Side-chain swaps in an antibody Fv against a bacterial DUF2283 domain-containing protein

Target: MAEKLIFKYDREADILHIDKCLPYAEQESEEMGDDVVARLNPHTNEIENLEVLFFSARLLRNELLELPVIAEFQFAGRQVSGLAGH

Starting Fv: VH: QVQLVQSGGEVKKPGASVKVSCKASGYTYDNGFFSWVRQAPGQGLEWMGWIRYSNGETNYEQKFQGRVTMTTDTSTGTAYMELRSLTSDDTAVYYCARKVAVKITPRGNEREEVWGQGTTVTVSS VL: DIQLTQSPDSLAVSLGERATINCKSSQSLTSNFFSKIRLAWYQQKPGQPPKLLIYWASNRVSGVPDRFSGSGSGTDFTLTISSLQAEDVAVYYCQQNLNGTETFGGGTKVDIK

Backbone model:
Amino acid sequence: MAEKLIFKYDREADILHIDKCLPYAEQESEEMGDDVVARLNPHTNEIENLEVLFFSARLLRNELLELPVIAEFQFAGRQVSGLAGH
Amino acid sequence: QVQLVQSGGEVKKPGASVKVSCKASGYTYDNGFFSWVRQAPGQGLEWMGWIRYSNGETNYEQKFQGRVTMTTDTSTGTAYMELRSLTSDDTAVYYCARKVAVKITPRGNEREEVWGQGTTVTVSS
Amino acid sequence: DIQLTQSPDSLAVSLGERATINCKSSQSLTSNFFSKIRLAWYQQKPGQPPKLLIYWASNRVSGVPDRFSGSGSGTDFTLTISSLQAEDVAVYYCQQNLNGTETFGGGTKVDIK
């Protein structure tokens, strides 16, 4: 769960949400520039959410979206055979 | 509105333990933190620690390491603080507190703090 | 450990006059990852839990009168009550919330002279 990023587009607000967890009141928000907002764990300062504002305008301009994070792609432990329903 | 309701006052003997409860009412969102703060008679506020409600992660003030245990019961919306090996120096009002969202927005949370009513713990022989 | 030292321990101020409370931190209350200063001010009246007045050193909570203001940076912080009212008689605490701890200063008692 916390290992996967969840992408949700809020059409009414025009915000792309990129979440490690659901937002909560204690988080601190930091504007990162380029209409990207980070929500931080107030104790560790870890980024827990990214919010991309005015998201549809980016799609219309066909521009690259650069997020203020360094990431590595890893498979989330998927098995192709031999699953025991566990 | 979120309210925090604490368990009733207690009288304890030195060497005993006390477990104070803090129940959130009106609460529907659980990724946040409960803080515990105490205040001895006529003294200032003393932070004891916090617990993350959703997963039980804790951080205790160094003074209380080894004597305090904070827990949560997610089925009832309750946080607990247990203080062991009590001495007369532990006589205090014990508060729980947390931040709540008025509105969660991209440009920042409008926040309020909610404090419990306090639980008086008296340690006497 | 971050220690907060408040001064004075108590003060008496005439109604309508300015009250000034200082808080000094043993280390800077800024983070490499968050632009806001991790200092808050609380008011506590007898028999009541504390009430948050100011967070991030200078941000007033909604509903707090504008006679309350916070200032400072680095390690030195000030709470100012520009025109003291009778209802402002209380004990005031600074609090830090940097790096996972939430320690309080020793408190400053404010009375009417």

The site centers on a target loop, Pro23 to Gln27, the acidic strand after it (Glu28, Glu30, Glu31), and another loop around Pro42, His43 and Asn45. VH covers the first loop, VL meets the strand, and both reach the second loop. Antibody residues are marked VH or VL and numbered sequentially along each chain; unmarked residues are the target's. Every structure and binding effect here is computed, not measured. Each trial is compared with the parent sequence, the best design up to that point.

1. VH Trp50→Gln + VH Ile104→Gln + VH Pro106→Ser is predicted to be damaging. In the parent, VH Trp50 packs against and hydrogen bonds to His43, VH Ile104 rests on Pro23 and Tyr24, and VH Pro106 touches Leu53. The variant cannot be placed reliably. Making three packing residues polar probably costs too much nonpolar contact.

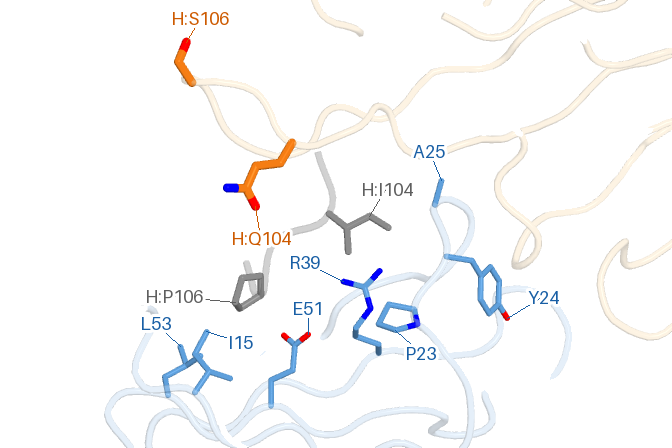
VH Ile104→Gln and VH Pro106→Ser overlaid on the parent pose near Pro23, Tyr24 and Leu53, with old side chains gray, new ones orange and target residues blue. Throughout, dashed lines are the polar contacts of just the one model drawn; the discussion ignores those that don't recur across predictions.

2. VL Phe34→Leu + VL Ser35→Thr is predicted to be tolerated, without a gain, so the parent stays. The leucine keeps Glu30 but trades Glu28 and Leu40 for Asn45. Threonine retains a hydroxyl and preserves serine's side-chain and backbone hydrogen bonds to Glu30.

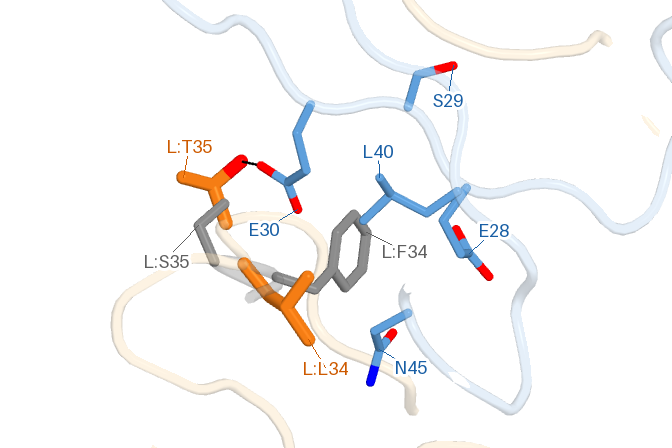
VL Phe34→Leu and VL Ser35→Thr with Glu28, Glu30, Leu40 and Asn45.

3. The prediction for VH Thr105→Arg + VL Arg38→Tyr + VL Trp56→Phe is damaging, and no trustworthy pose emerges. VL Arg38 had hydrogen bonded to Asn45 and the Pro42 backbone, and VL Trp56 to Glu28. Phenylalanine lacks tryptophan's NH donor, and tyrosine lacks arginine's charge, so either could matter. So could placing a positive charge at VH 105, whose backbone had bonded to Arg39.

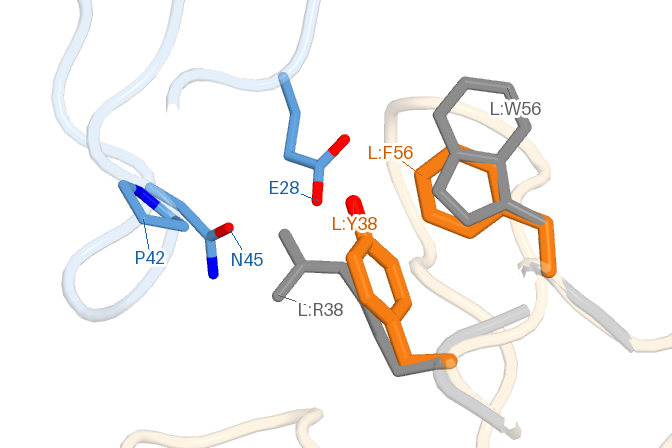
VL Arg38→Tyr and VL Trp56→Phe overlaid on the parent pose beside Glu28, Pro42 and Asn45.

4. VH Asn109→Ala + VL Ser35→Lys is predicted to be damaging, leaving the binding mode uncertain. Alanine cannot replace the asparagine's hydrogen bonds to Arg39 and the backbone of Tyr24 and Ala25. Lysine suits Glu30 in charge, but may be too long to take the place of serine's hydroxyl.

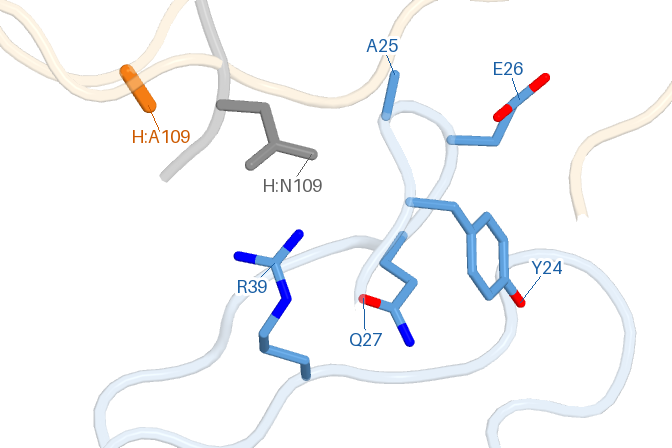
VH Asn109→Ala overlaid on the parent pose near Tyr24, Ala25 and Arg39.

5. Together, VH Arg98→Lys + VH Pro106→Lys + VL Arg38→Ile are predicted to be damaging, with no dependable model of the complex. The old residues supplied, respectively, a salt bridge to Glu26, packing on Leu53, and hydrogen bonds to Pro42 and Asn45. Isoleucine's side chain cannot donate such bonds, and losing proline may loosen CDR-H3.

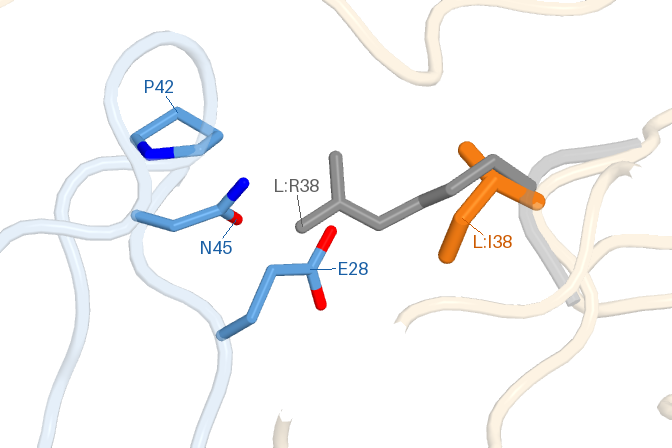
VL Arg38→Ile overlaid on the parent pose beside Glu28, Pro42 and Asn45.

6. VH Asn31→Asp + VH Lys99→Tyr + VL Asn99→Thr is predicted to be advantageous and becomes the parent. The tyrosine covers Ala25 as well as Glu26. VH Asp31 stays on Tyr24, joined by VH Asp30, but loses the hydrogen bond to the Leu22 backbone. VL 99 only grazes His43 either way. Broader packing may help, but the contacts explain the gain poorly, since the VH Trp50 hydrogen bond and the salt bridges from VH Arg98 and VH Arg111 also disappear.

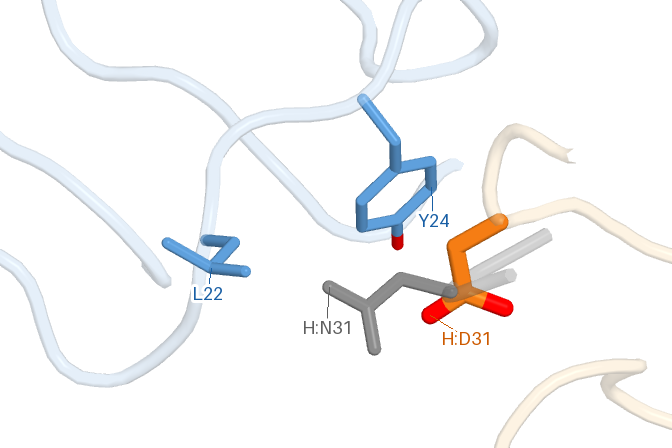
VH Asn31→Asp next to Leu22 and Tyr24.

7. VH Gly108→Gln + VL Phe34→Leu + VL Lys36→Asn is predicted to be tolerated and is not kept. The pose shifts: VH 108 loses its backbone bond to Ser29 and VL 34 leaves Leu40 and Asn45, while VL Asn36 gains hydrogen bonds to Glu28 and Glu30. The changes appear to cancel.

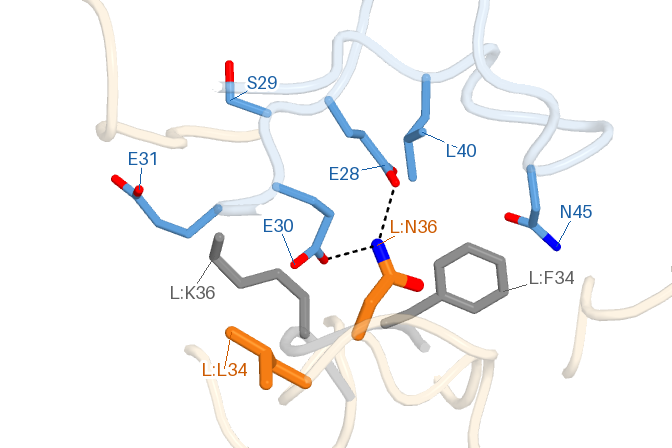
VL Lys36→Asn and VL Phe34→Leu with Glu28, Glu30, Leu40 and Asn45.

8. With VH Tyr99→Arg + VH Ile104→Val + VH Asn109→Gln, the change is predicted to be tolerated, and the parent stands. Arginine gives up Ala25 but forms a salt bridge with Glu28. Glutamine bonds to the Gln27 backbone as well as that of Ala25. These gains may be offset by the shorter valine, which no longer reaches Pro23, Tyr24 or Ala25.

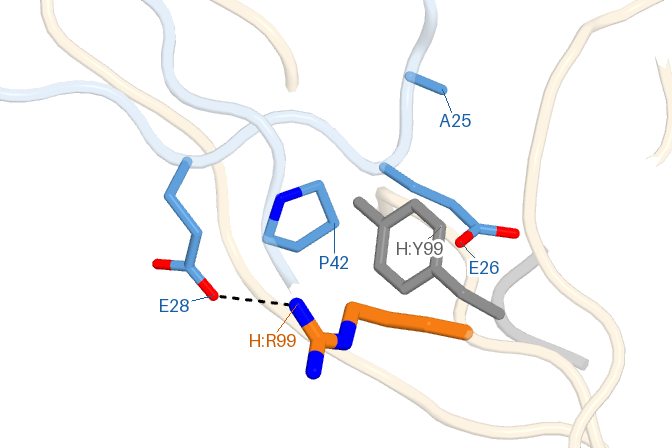
VH Tyr99→Arg beside Ala25, Glu26 and Glu28.

9. VH Phe33→Met + VL Phe33→Gly + VL Glu102→Ala is predicted to be damaging. Methionine keeps Tyr24, Pro42, His43 and the backbone bond to Glu26, but stops packing against Glu26. The VL swaps remove only faint contacts with Glu30 and His43. A flat ring may fill the space between the target loops better, though the VL glycine could also unsettle CDR-L1.

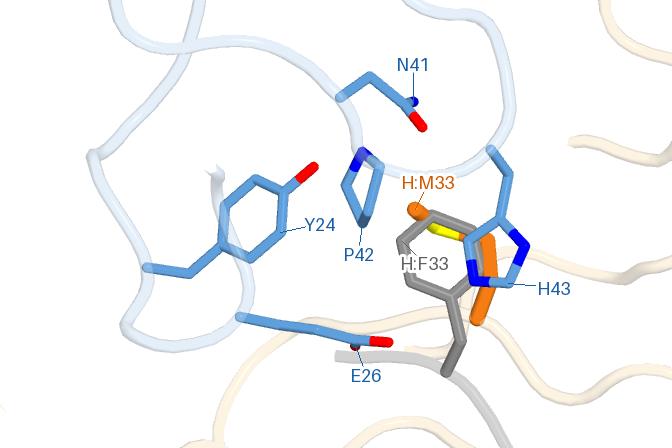
VH Phe33→Met among Tyr24, Glu26, Pro42 and His43.

10. VH Asp31→Leu + VH Phe33→Ser + VH Asn109→Ile is predicted to be severely damaging, and the model finds no convincing pose. Serine is far too small to span Tyr24, Glu26, Pro42 and His43 as the ring did. Isoleucine cannot make asparagine's bond to the Ala25 backbone, and leucine alters a Tyr24 contact. Any of these could contribute.

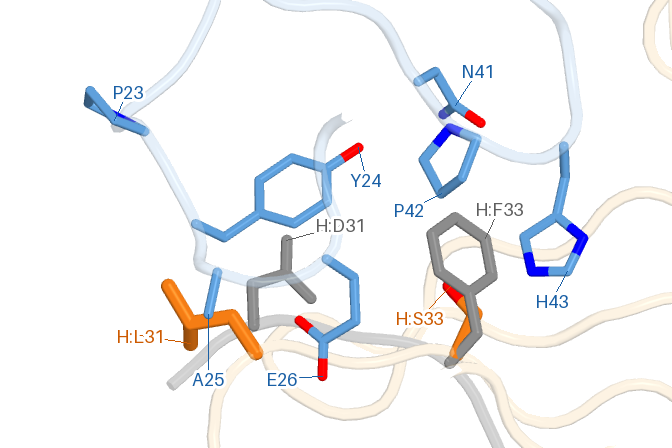
VH Phe33→Ser and VH Asp31→Leu near Tyr24, Glu26, Pro42 and His43.

11. VH Asn109→Gln + VL Arg38→Lys is predicted to be advantageous, and both swaps carry forward. The longer amide moves from the Ala25 backbone to that of Ser29 and packs there. Lysine keeps arginine's salt bridge to Glu28 and hydrogen bonds to Pro42 and Asn45, and adds packing on Glu28. VH Arg107 also gains Asp35 and Leu53. Both swaps seem to refine the fit while conserving the chemistry; neither is tested alone.

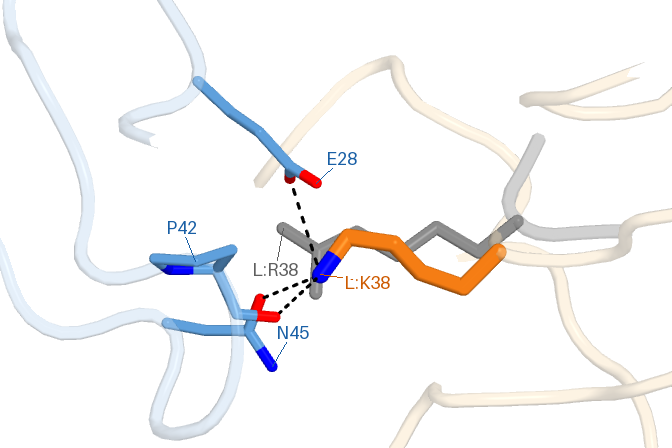
VL Arg38→Lys with Glu28, Pro42 and Asn45.

12. The combination VL Ser35→Thr + VL Asn97→Asp + VL Glu102→Ile is predicted to be advantageous and gives the next parent. Threonine keeps both bonds to Glu30 and adds packing, plausibly through its methyl. VL Asp97 retains the hydrogen bond to His43, which VL 102 still only brushes. The threonine brought no net gain in trial 2, so the credit stays with the set.

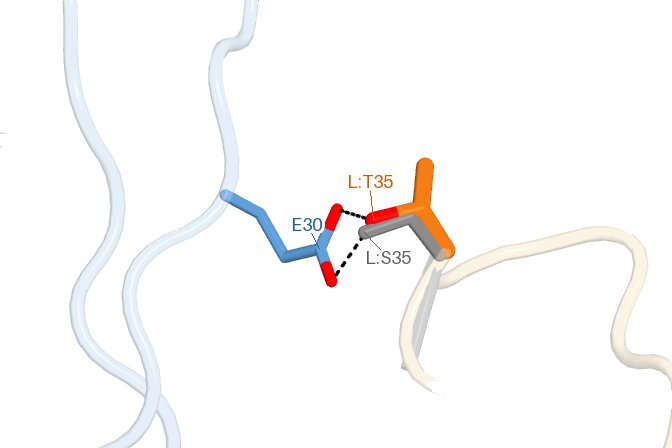
VL Ser35→Thr against Glu30.

13. VH Ala101→Ser + VH Glu110→Arg + VL Leu98→Phe is predicted to be tolerated but is not adopted. VH 101 moves from Ala25 to Glu26, and VH 110 stays off the target. VL 98 bonds to Asn45 through its backbone, which survives the swap. Elsewhere, VH Lys103 gains a salt bridge to Glu51 but approaches the like-charged Arg39, perhaps canceling the benefit.

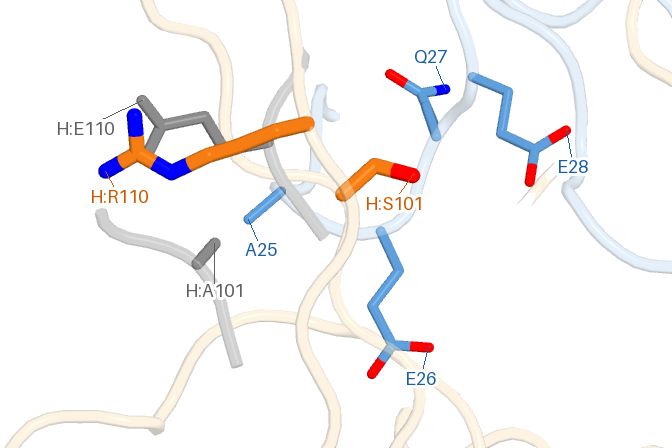
VH Ala101→Ser and VH Glu110→Arg near Ala25 and Glu26, with the parent overlaid on the new pose.

14. For VH Ala101→Trp + VH Gln109→Lys + VL Thr99→Gln, the predicted effect is strongly damaging. Tryptophan adds Glu26 packing and a bond to the Ala25 backbone, though VH Ile104 loses Ala25. The VL swap changes only marginal contacts. Lysine is the likeliest cause: it loses glutamine's bonds to the Gln27 and Ser29 backbone and sits near the positive Arg39.

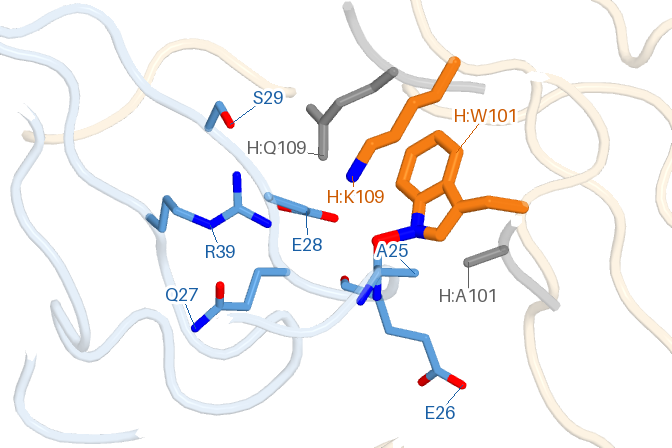
VH Gln109→Lys and VH Ala101→Trp with Ala25, Gln27, Ser29 and Arg39.

15. VH Arg107→Asn + VL Trp56→Arg + VL Ile102→Asn is predicted to be highly damaging. VH Arg107 had formed salt bridges with Glu31 and Asp35 and packed on Leu53; the short, neutral asparagine reaches none of them. VL Arg56 pairs with Glu28 but gives up the ring's packing, and VH Arg111 loses its own bridge there. VL 102 loses just a glancing contact. One new charge pair apparently cannot cover these losses.

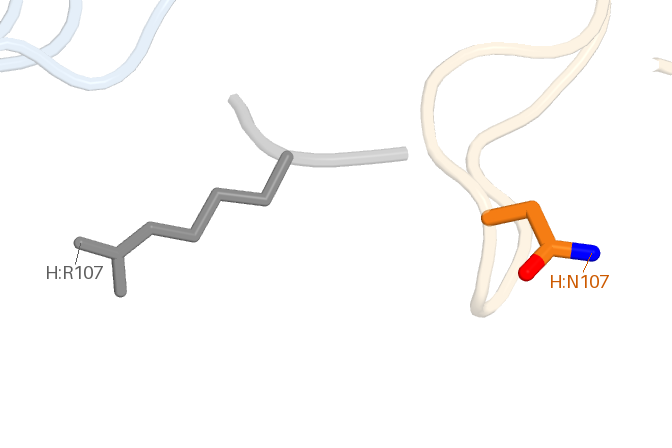
VH Arg107→Asn with the parent overlaid on the new pose and no target residue close enough to draw.

16. VH Trp50→Thr + VH Tyr99→Ile is predicted to be very damaging, with no credible pose. The rings had packed on His43 and Glu26 respectively, and the short, branched replacements probably cannot reach as far. Lysine and arginine also touch Glu26 from VH 99, so length may matter more there than aromaticity.

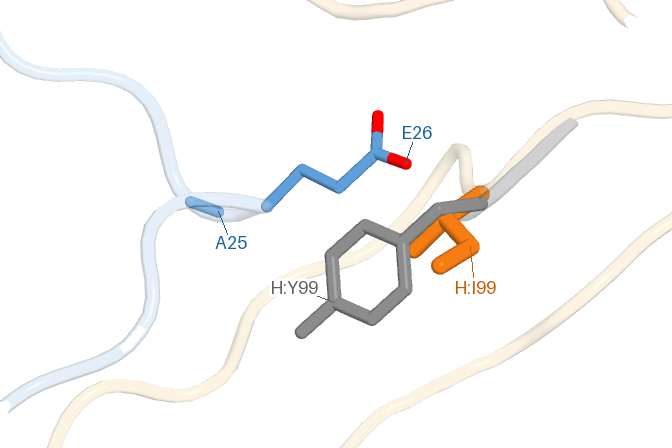
VH Tyr99→Ile overlaid on the parent pose beside Ala25 and Glu26.

The best design overall comes from trial 12 and carries the swaps of trials 6, 11 and 12. It is predicted to be far better than the start, with moderate confidence in the modelled interface.

Final Fv: VH: QVQLVQSGGEVKKPGASVKVSCKASGYTYDDGFFSWVRQAPGQGLEWMGWIRYSNGETNYEQKFQGRVTMTTDTSTGTAYMELRSLTSDDTAVYYCARYVAVKITPRGQEREEVWGQGTTVTVSS VL: DIQLTQSPDSLAVSLGERATINCKSSQSLTSNFFTKIKLAWYQQKPGQPPKLLIYWASNRVSGVPDRFSGSGSGTDFTLTISSLQAEDVAVYYCQQDLTGTITFGGGTKVDIK

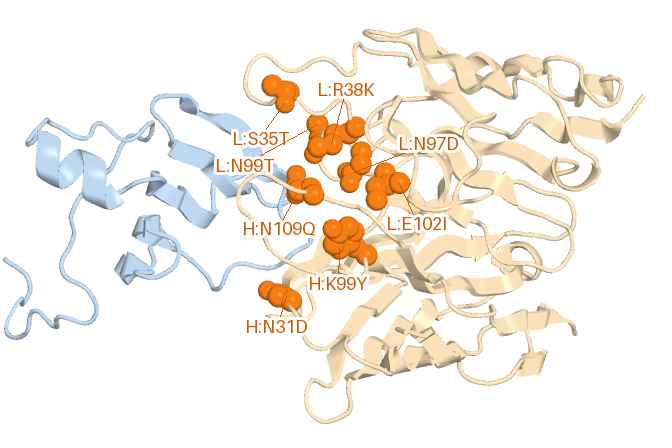
The whole final complex, with the target pale blue, the Fv pale orange and side chains that differ from the start as orange spheres.

What does this target want? With the caveat that every trial combines swaps, the predictions favor aromatic packing on its two loops: VH Phe33 across Tyr24, Glu26, Pro42 and His43, and VH Trp50 on His43, with a long side chain such as tyrosine at VH 99 over Glu26. For the acidic residues they favor positive charges and hydrogen-bond donors: VH Arg107 at Glu31 and Asp35, VL Lys38 and VL Trp56 at Glu28, and a small hydroxyl residue at VL 35 for Glu30. VH 109 does best with a neutral amide that can bond to the target backbone.

The predictions argue against shrinking the VH rings, removing the donors at VL 38 or VH 109, or shortening VH Arg107. Positive charge needs careful placement too: it suits the acidic strand, but appears unfavorable at VH 109, beside Arg39.